Nanobody variants against a DUF493 domain-containing protein

The target was a DUF493 domain-containing protein from Bacteroidota.

Target sequence: MQKENKDPYSNLKTRLAETNDWPSQYLYKFIYLSNPSNIEKLKDIFKPTDAKFNIKNSKNNKYTSVSVRITAKNPDLVIRYYKKVNEQIENVILL

Starting nanobody (VHH), numbered sequentially along the chain: EVQLVESGGGVVQPGRSLRLSCAASGFDLIFKYMHWVRQAPGKGLEWIGNIMILSITNYNPSLKSLVTISRDDSTNTLYLQMNSLRAEDTAIYYCARMYPTGDEFIYDYWGKGTLVTVSS

Predicted starting complex, target first:
């Protein structure tokens, strides 16, 4: 049965709960057109966490890839940070 | 083993709608950057659109009003809904998983494709 008026992320929450033990280390990967201000935005967004950042640029410096590893206590926390990043970083690719 | 299998193609009259399916195995679609692309006879690849982890979709601007990408996480199936089909929509349609490397975006897995022929 389809649940139409539920949180649009409920399926993601369920799959995260099914595919991981919690708490766990979660690895985000974000890709965007290179913009120096986006690193500072990411650092600000993840400031409350134990985030470890790994930043790589494409060889032509067109794209920046940022891996962010955090300790996440539950799927809701993982989704919260996906939402924050999507809201604040324009045209970000969420991997 | 990662596999992508497209289905739902066939011969369809102009103006009609068609929904293509892409069944994925070996990975969860919900966590991946998935794309639909097509190749018309004698033409290069044309990007149709994508879907990523928050069910966020992006579309080729020329196709945006005619297509919708969706995903059924319970069946691990990706869909492409196409409306108001035209003869120029005749093509082999592929679903593909994209993995951005540090240097470029590559499609690391492709389906075999499904042929859509729009013919009056």
């Amino acid at each position: 049965m389809q649940k139409e008026n539920k949180d649009p992320y409920s399926n993601l929450k369920t799959r995260l709960a099914e595919t991981n033990d919690w708490p766990s280390q979660y690895l985000y990967k974000f890709i965007y057109l290179s913009n120096p201000s986006n690193i500072e935005k990411l650092k600000d967004i993840f400031k409350p966490t134990d985030a470890k950042f790994n930043i790589k640029n494409s060889k032509n410096n067109k794209y920046t890839s940022v891996s962010v590893r955090i300790t996440a206590k539950n799927p809701d926390l993982v989704i919260r940070y996906y939402k924050k990043v999507n809201e604040q970083i324009e045209n970000v690719i969420l991997l | 083993e990662v596999q992508l299998v497209e289905s739902g193609g066939g011969v369809v009259q102009p103006g009609r709608s068609l929904r293509l399916s892409c069944a994925a195995s070996g990975f969860d679609l919900i966590f991946k950057y998935m794309h639909w692309v097509r190749q018309a006879p004698g033409k290069g690849l044309e990007w149709i659109g994508n879907i990523m982890i928050l069910s966020i979709t992006n579309y080729n601007p020329s196709l945006k009003s005619l297509v919708t990408i969706s995903r059924d996480d319970s069946t691990n199936t990706l869909y492409l809904q196409m409306n108001s089909l035209r003869a120029e929509d005749t093509a082999i349609y592929y679903c593909a998983r994209m993995y951005p490397t540090g240097d470029e975006f590559i499609y690391d897995y492709w389906g075999k494709g499904t042929l859509v022929t729009v013919s009056s």

All structures and binding outcomes here were computed, and none was checked by experiment.

1. The replacement I53Y, in CDR2, was predicted to weaken binding relative to the starting design, the first incumbent. Ile53 had rested against the target's Leu12, Tyr82 and Leu94, a largely hydrophobic cluster. The candidate could not be placed reliably on the target, so it is only an inference that a rigid ring with a polar tip suited this cluster poorly.

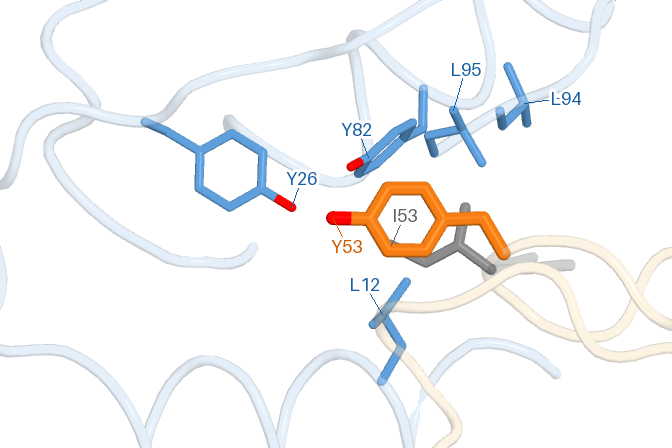
I53Y is laid onto the incumbent's pose, with the old side chain gray, the new one orange, and target residues including Leu12, Tyr82 and Leu94 blue. In every panel, a dashed line is a polar contact in that particular model; a bond that most other predictions lack is treated as absent in the text.

2. I30F, in CDR1, was inferior to the incumbent by the score. Ile30 had lain along a target helix, touching Asn11, Leu12 and Arg15. No dependable pose emerged for the phenylalanine candidate. Both side chains are hydrophobic, which suggests that the size or shape of the ring was the difficulty.

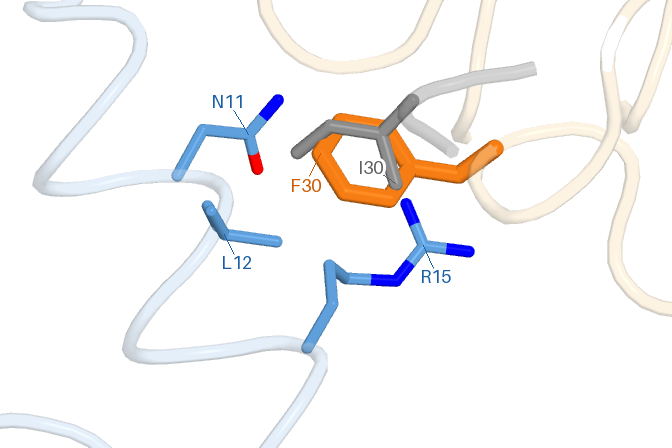
I30F is shown beside the target's Asn11, Leu12 and Arg15.

3. The combination Y33M+I56V+F105V was expected to reduce affinity. In the incumbent, Tyr33 of CDR1 met the target's Ile93 and Leu95, Ile56 of CDR2 met its Asn86, and Phe105 of CDR3 met its Ile31, Tyr63 and Ile93. Shrinking all three side chains may have cost packing surface, but the new arrangement was uncertain and no single replacement could be blamed.

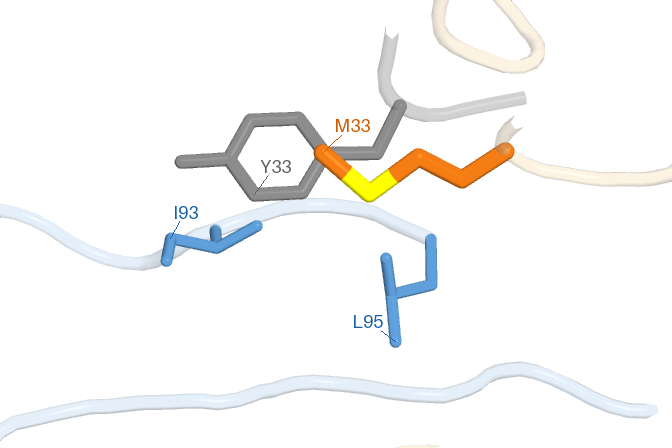
Y33M is shown with the target's Ile93 and Leu95.

4. With I53M, the nanobody was less likely to bind, by the model. Methionine kept the position nonpolar, although its contacts could not be established. The target's Leu12, Tyr82 and Leu94 may prefer compact, branched isoleucine to a longer chain that gives up more freedom on burial.

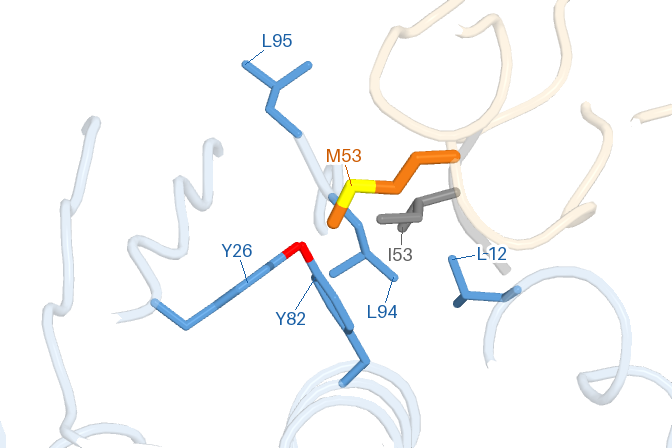
I53M is overlaid on the incumbent's pose, near the target's Leu12, Tyr82 and Leu94.

5. F105R, in CDR3, was predicted to weaken binding. The phenylalanine ring had leaned on the target's Ile31, Tyr63 and Ile93, none of which offers a countercharge for arginine. A positive charge was plausibly unwelcome on that surface, though the model gave no trustworthy geometry to confirm it.

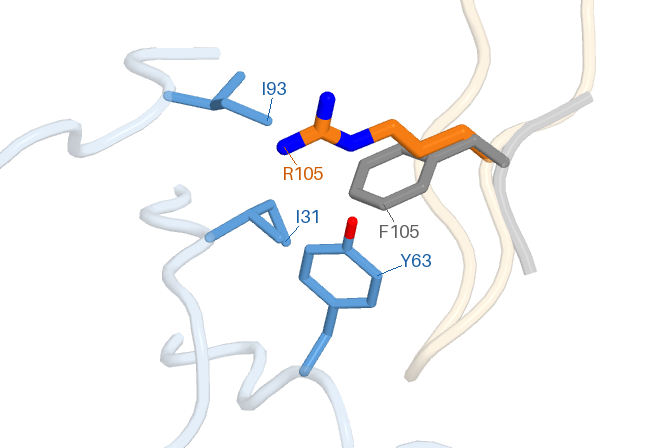
F105R is overlaid on the incumbent's pose, beside the target's Ile31, Tyr63 and Ile93.

6. The candidate I53L+Y99S+F105V was inferior by the score. It shifted the branch point of the side chain facing the target's Leu12, Tyr82 and Leu94, and removed two CDR3 rings: Phe105, which touched the target, and Tyr99, which had no persistent contact. Without a settled pose or separate tests, these effects could not be untangled.

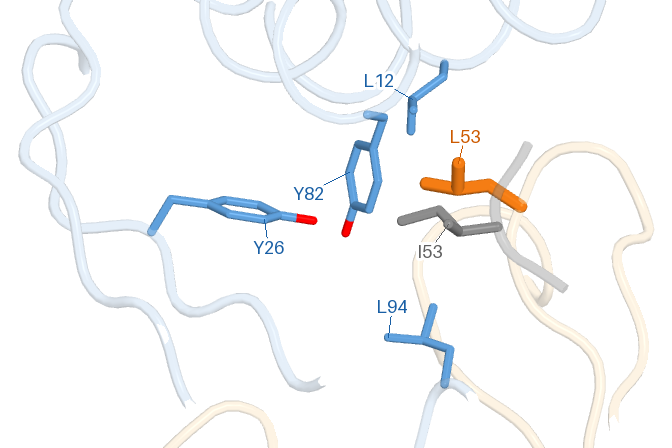
I53L is shown among the target's Leu12, Tyr26, Tyr82 and Leu94.

7. I30L was expected to leave affinity about unchanged, and the incumbent stayed. Leucine matches isoleucine in size and aliphatic character, so it might serve similarly against the target's Asn11, Leu12 and Arg15. Its placement was too uncertain to show whether those contacts survived.

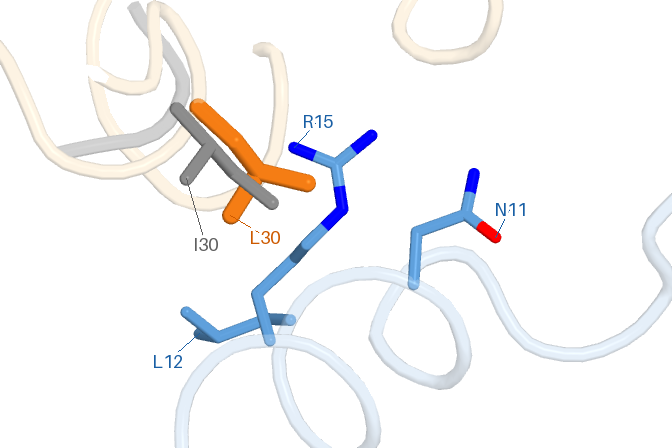
I30L is shown next to the target's Asn11, Leu12 and Arg15.

8. Together, I30F+I53W+L54W made binding less likely, by the model. Leu54 of CDR2 had touched the target's Tyr9, Tyr82 and Leu94, sharing the last two with the binder's Ile53. Three large rings may have crowded sites that had held aliphatic side chains, but no reliable complex was obtained. I30F had already been unfavorable alone, so the tryptophans' share was unknown.

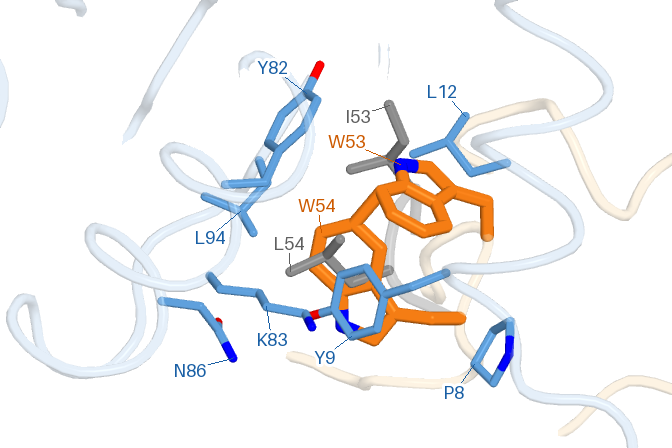
L54W and I53W are shown with target residues including Tyr9, Leu12, Tyr82 and Leu94.

9. Reduced affinity was expected for I30Q+G102L+F105K. Two hydrophobic contact residues of the binder, Ile30 and Phe105, became polar and charged respectively, while Gly102 of CDR3, which had no lasting contact, gained a side chain. Lost nonpolar packing was a reasonable explanation, although the binding mode was unresolved and no replacement was isolated.

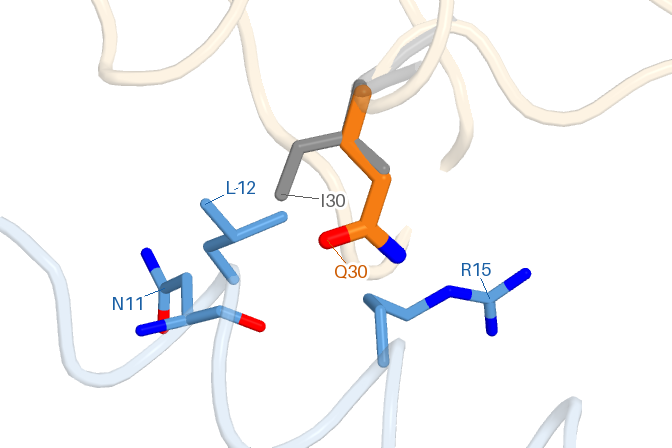
I30Q is laid onto the incumbent's pose, by the target's Asn11, Leu12 and Arg15.

10. D28E+F31G+Y99N was predicted to weaken binding. In CDR1, Asp28 had formed a salt bridge with the target's Arg15, and Phe31 had covered Leu12, Arg15 and Leu16 on the same helix. Glutamate preserved the charge, whereas glycine removed the whole ring. That made F31G a natural suspect, but the candidate lacked a credible pose and the other replacements could not be cleared.

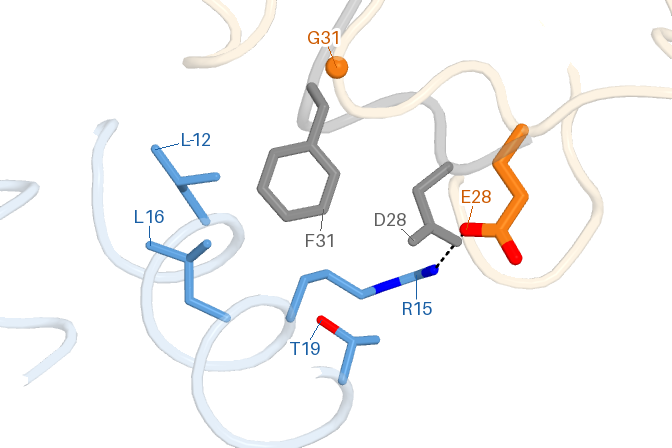
F31G and D28E are shown with the target's Leu12, Arg15, Leu16 and Thr19.

11. By the score, L54N was inferior to the incumbent, still the starting design. Asparagine is close to leucine in size, but its amide needs hydrogen-bond partners when buried. It probably made a poorer neighbor for the target's Tyr9, Tyr82 and Leu94, although its own position could not be determined.

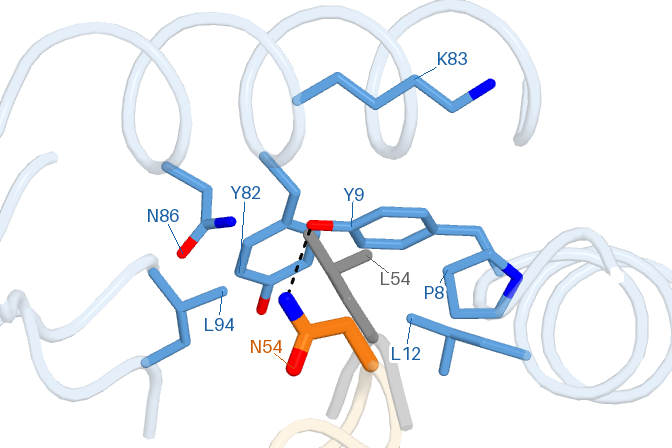
L54N is shown amid target residues including Tyr9, Tyr82, Lys83 and Leu94.

12. P100V, in CDR3, was predicted to strengthen binding greatly, and this candidate became the incumbent. Valine kept proline's contacts with the target's Ile31 and Leu95 and added a backbone hydrogen bond to its Lys29. Proline lacks an amide hydrogen and restricts the main chain, so valine may have freed the backbone to bond while preserving nonpolar packing. Elsewhere, the binder's Leu54 gained contact with the target's Lys83.

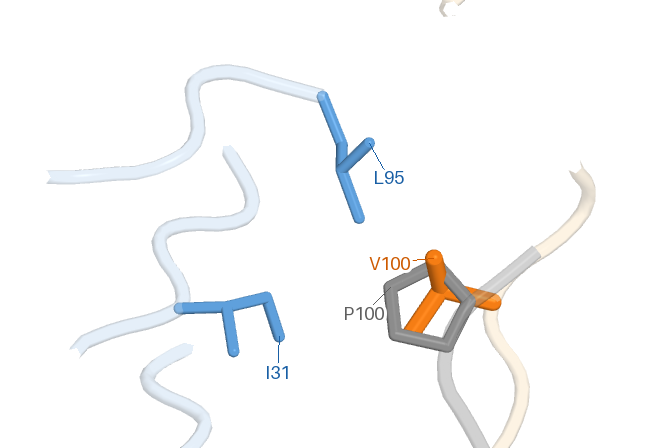
P100V is shown beside the target's Ile31 and Leu95.

13. Y33V was expected to enhance affinity by a large margin, and it was carried forward with P100V. Tyrosine had touched the target's Ile93 and Leu95; the smaller valine reached only Leu95, while the binder's Met98 took up contact with Ile93. The binder's Leu54 and Phe105 lost touch with the target's Leu94 and Ile31, respectively. The interface may have settled differently, but these contacts did not explain so large a gain.

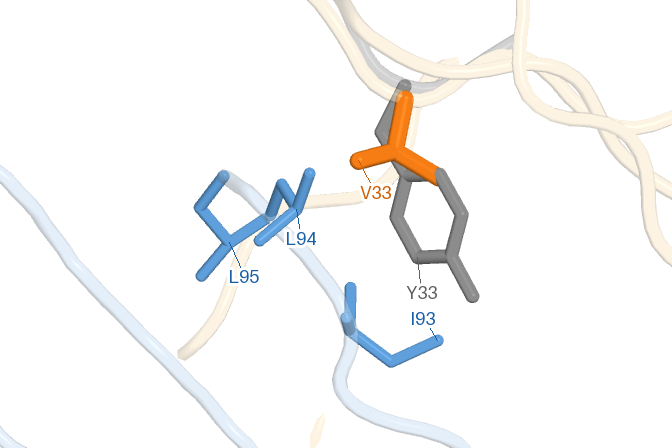
Y33V is shown with the target's Ile93, Leu94 and Leu95.

14. I30Y left the nanobody far less likely to bind, by the model, and was not kept. Tyrosine retained contact with the target's Asn11, Leu12 and Arg15 and added a hydrogen bond to the backbone of its Pro8. The binder's Asp73 gained a hydrogen bond to the target's Asn11, but Phe31 lost the target's Leu16, and Leu54 exchanged the target's Lys83 for Leu12. The ring may have disturbed neighboring packing by more than the new bonds repaid, a reading consistent with I30F.

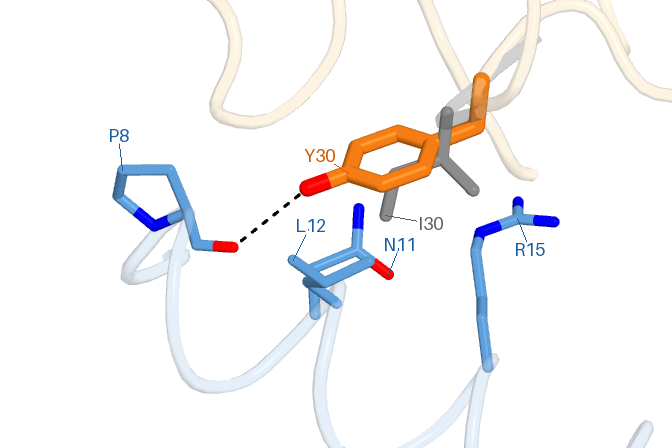
I30Y is shown near the target's Pro8, Asn11, Leu12 and Arg15.

15. F31E was predicted to weaken binding severely, leaving the incumbent in place. Phe31 had lain against the target's Leu12, Arg15 and Leu16. Glutamate could in principle pair with the arginine, but it would bring a charge against two leucines and surrender the ring's surface. No convincing pose was found, so a need for hydrophobic bulk here remained an inference.

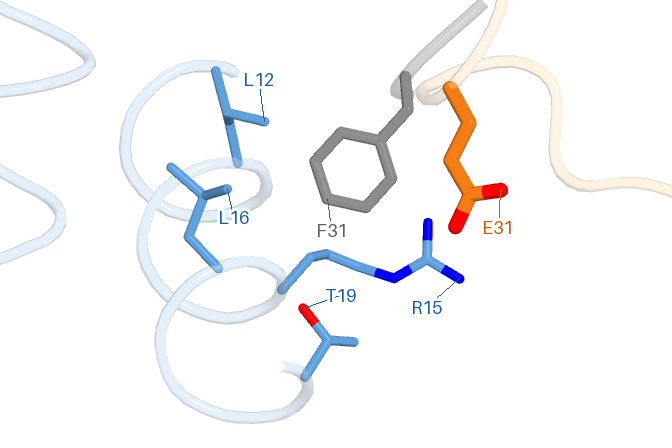
F31E is shown by the target's Leu12, Arg15, Leu16 and Thr19.

16. K32A+V33Y+G102P was superior by the score and became the incumbent. Position 32 of CDR1 made no persistent contact as either lysine or alanine. The restored Tyr33 touched the target's Ile93 as well as Leu95, while the binder's Met98 left Ile93. Pro102 reached the target's Ser58 and Ser65, where glycine had made no steady contact, and may also have stiffened CDR3. The binder's Asp73 gained a hydrogen bond to the target's Asn11, and Phe105 gained contact with its Ile93. No replacement could take sole credit, and the return to tyrosine need not have helped.

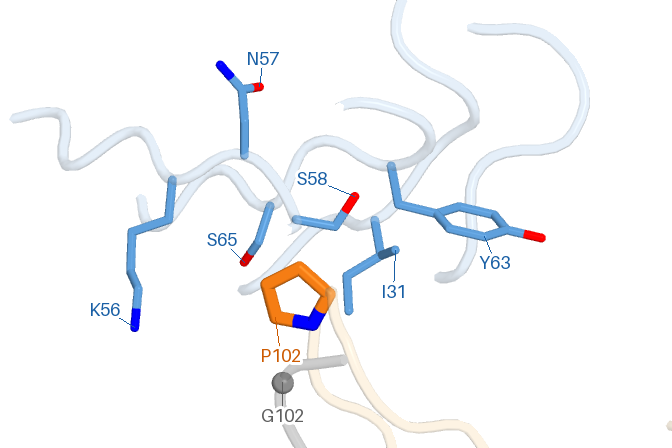
G102P is shown with the previous binder laid onto the new pose, near target residues including Ser58, Tyr63 and Ser65.

Candidate 16 was the best overall and was far superior to the starting design by the score. Its net replacements were K32A+P100V+G102P, and its interface was predicted with confidence.

Final sequence: EVQLVESGGGVVQPGRSLRLSCAASGFDLIFAYMHWVRQAPGKGLEWIGNIMILSITNYNPSLKSLVTISRDDSTNTLYLQMNSLRAEDTAIYYCARMYVTPDEFIYDYWGKGTLVTVSS

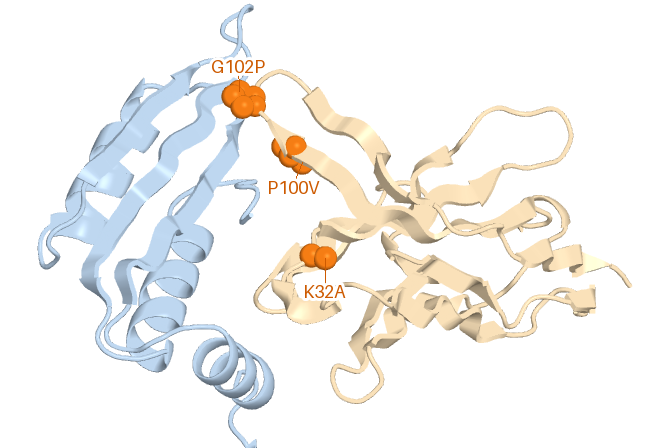
The whole final complex is shown with the target pale blue, the binder pale orange, and side chains that differ from the start as orange spheres.

The predictions favored a mainly hydrophobic interface with closely fitted side chains. Along the target helix bearing Leu12 and Arg15, they favored a binder with aliphatic isoleucine or leucine at 30 and phenylalanine at 31, accompanied by a salt bridge from Asp28 and a hydrogen bond from framework Asp73. Around the target's Tyr82, the binder's Ile53 and Leu54 outperformed the alternatives tried, flanked by nonpolar Met52 and Ile56. Against the target's Leu95, either valine or tyrosine served at binder position 33, with valine preferred in the only isolated comparison.

In CDR3, the predictions favored valine at 100, nonpolar and with a freer backbone than proline, although its hydrogen bond to the target's Lys29 was not among the final contacts. They also favored keeping Phe105 against the target's Tyr63 and Ile93. The best design engaged the target's Ser58 with Pro102 and Asp103, the latter also bonding to the backbone of the target's Lys59. The predictions argued against aromatic rings at binder positions 30 and 53, methionine at 53, a polar amide at 54, and the charges tried at 31 and 105.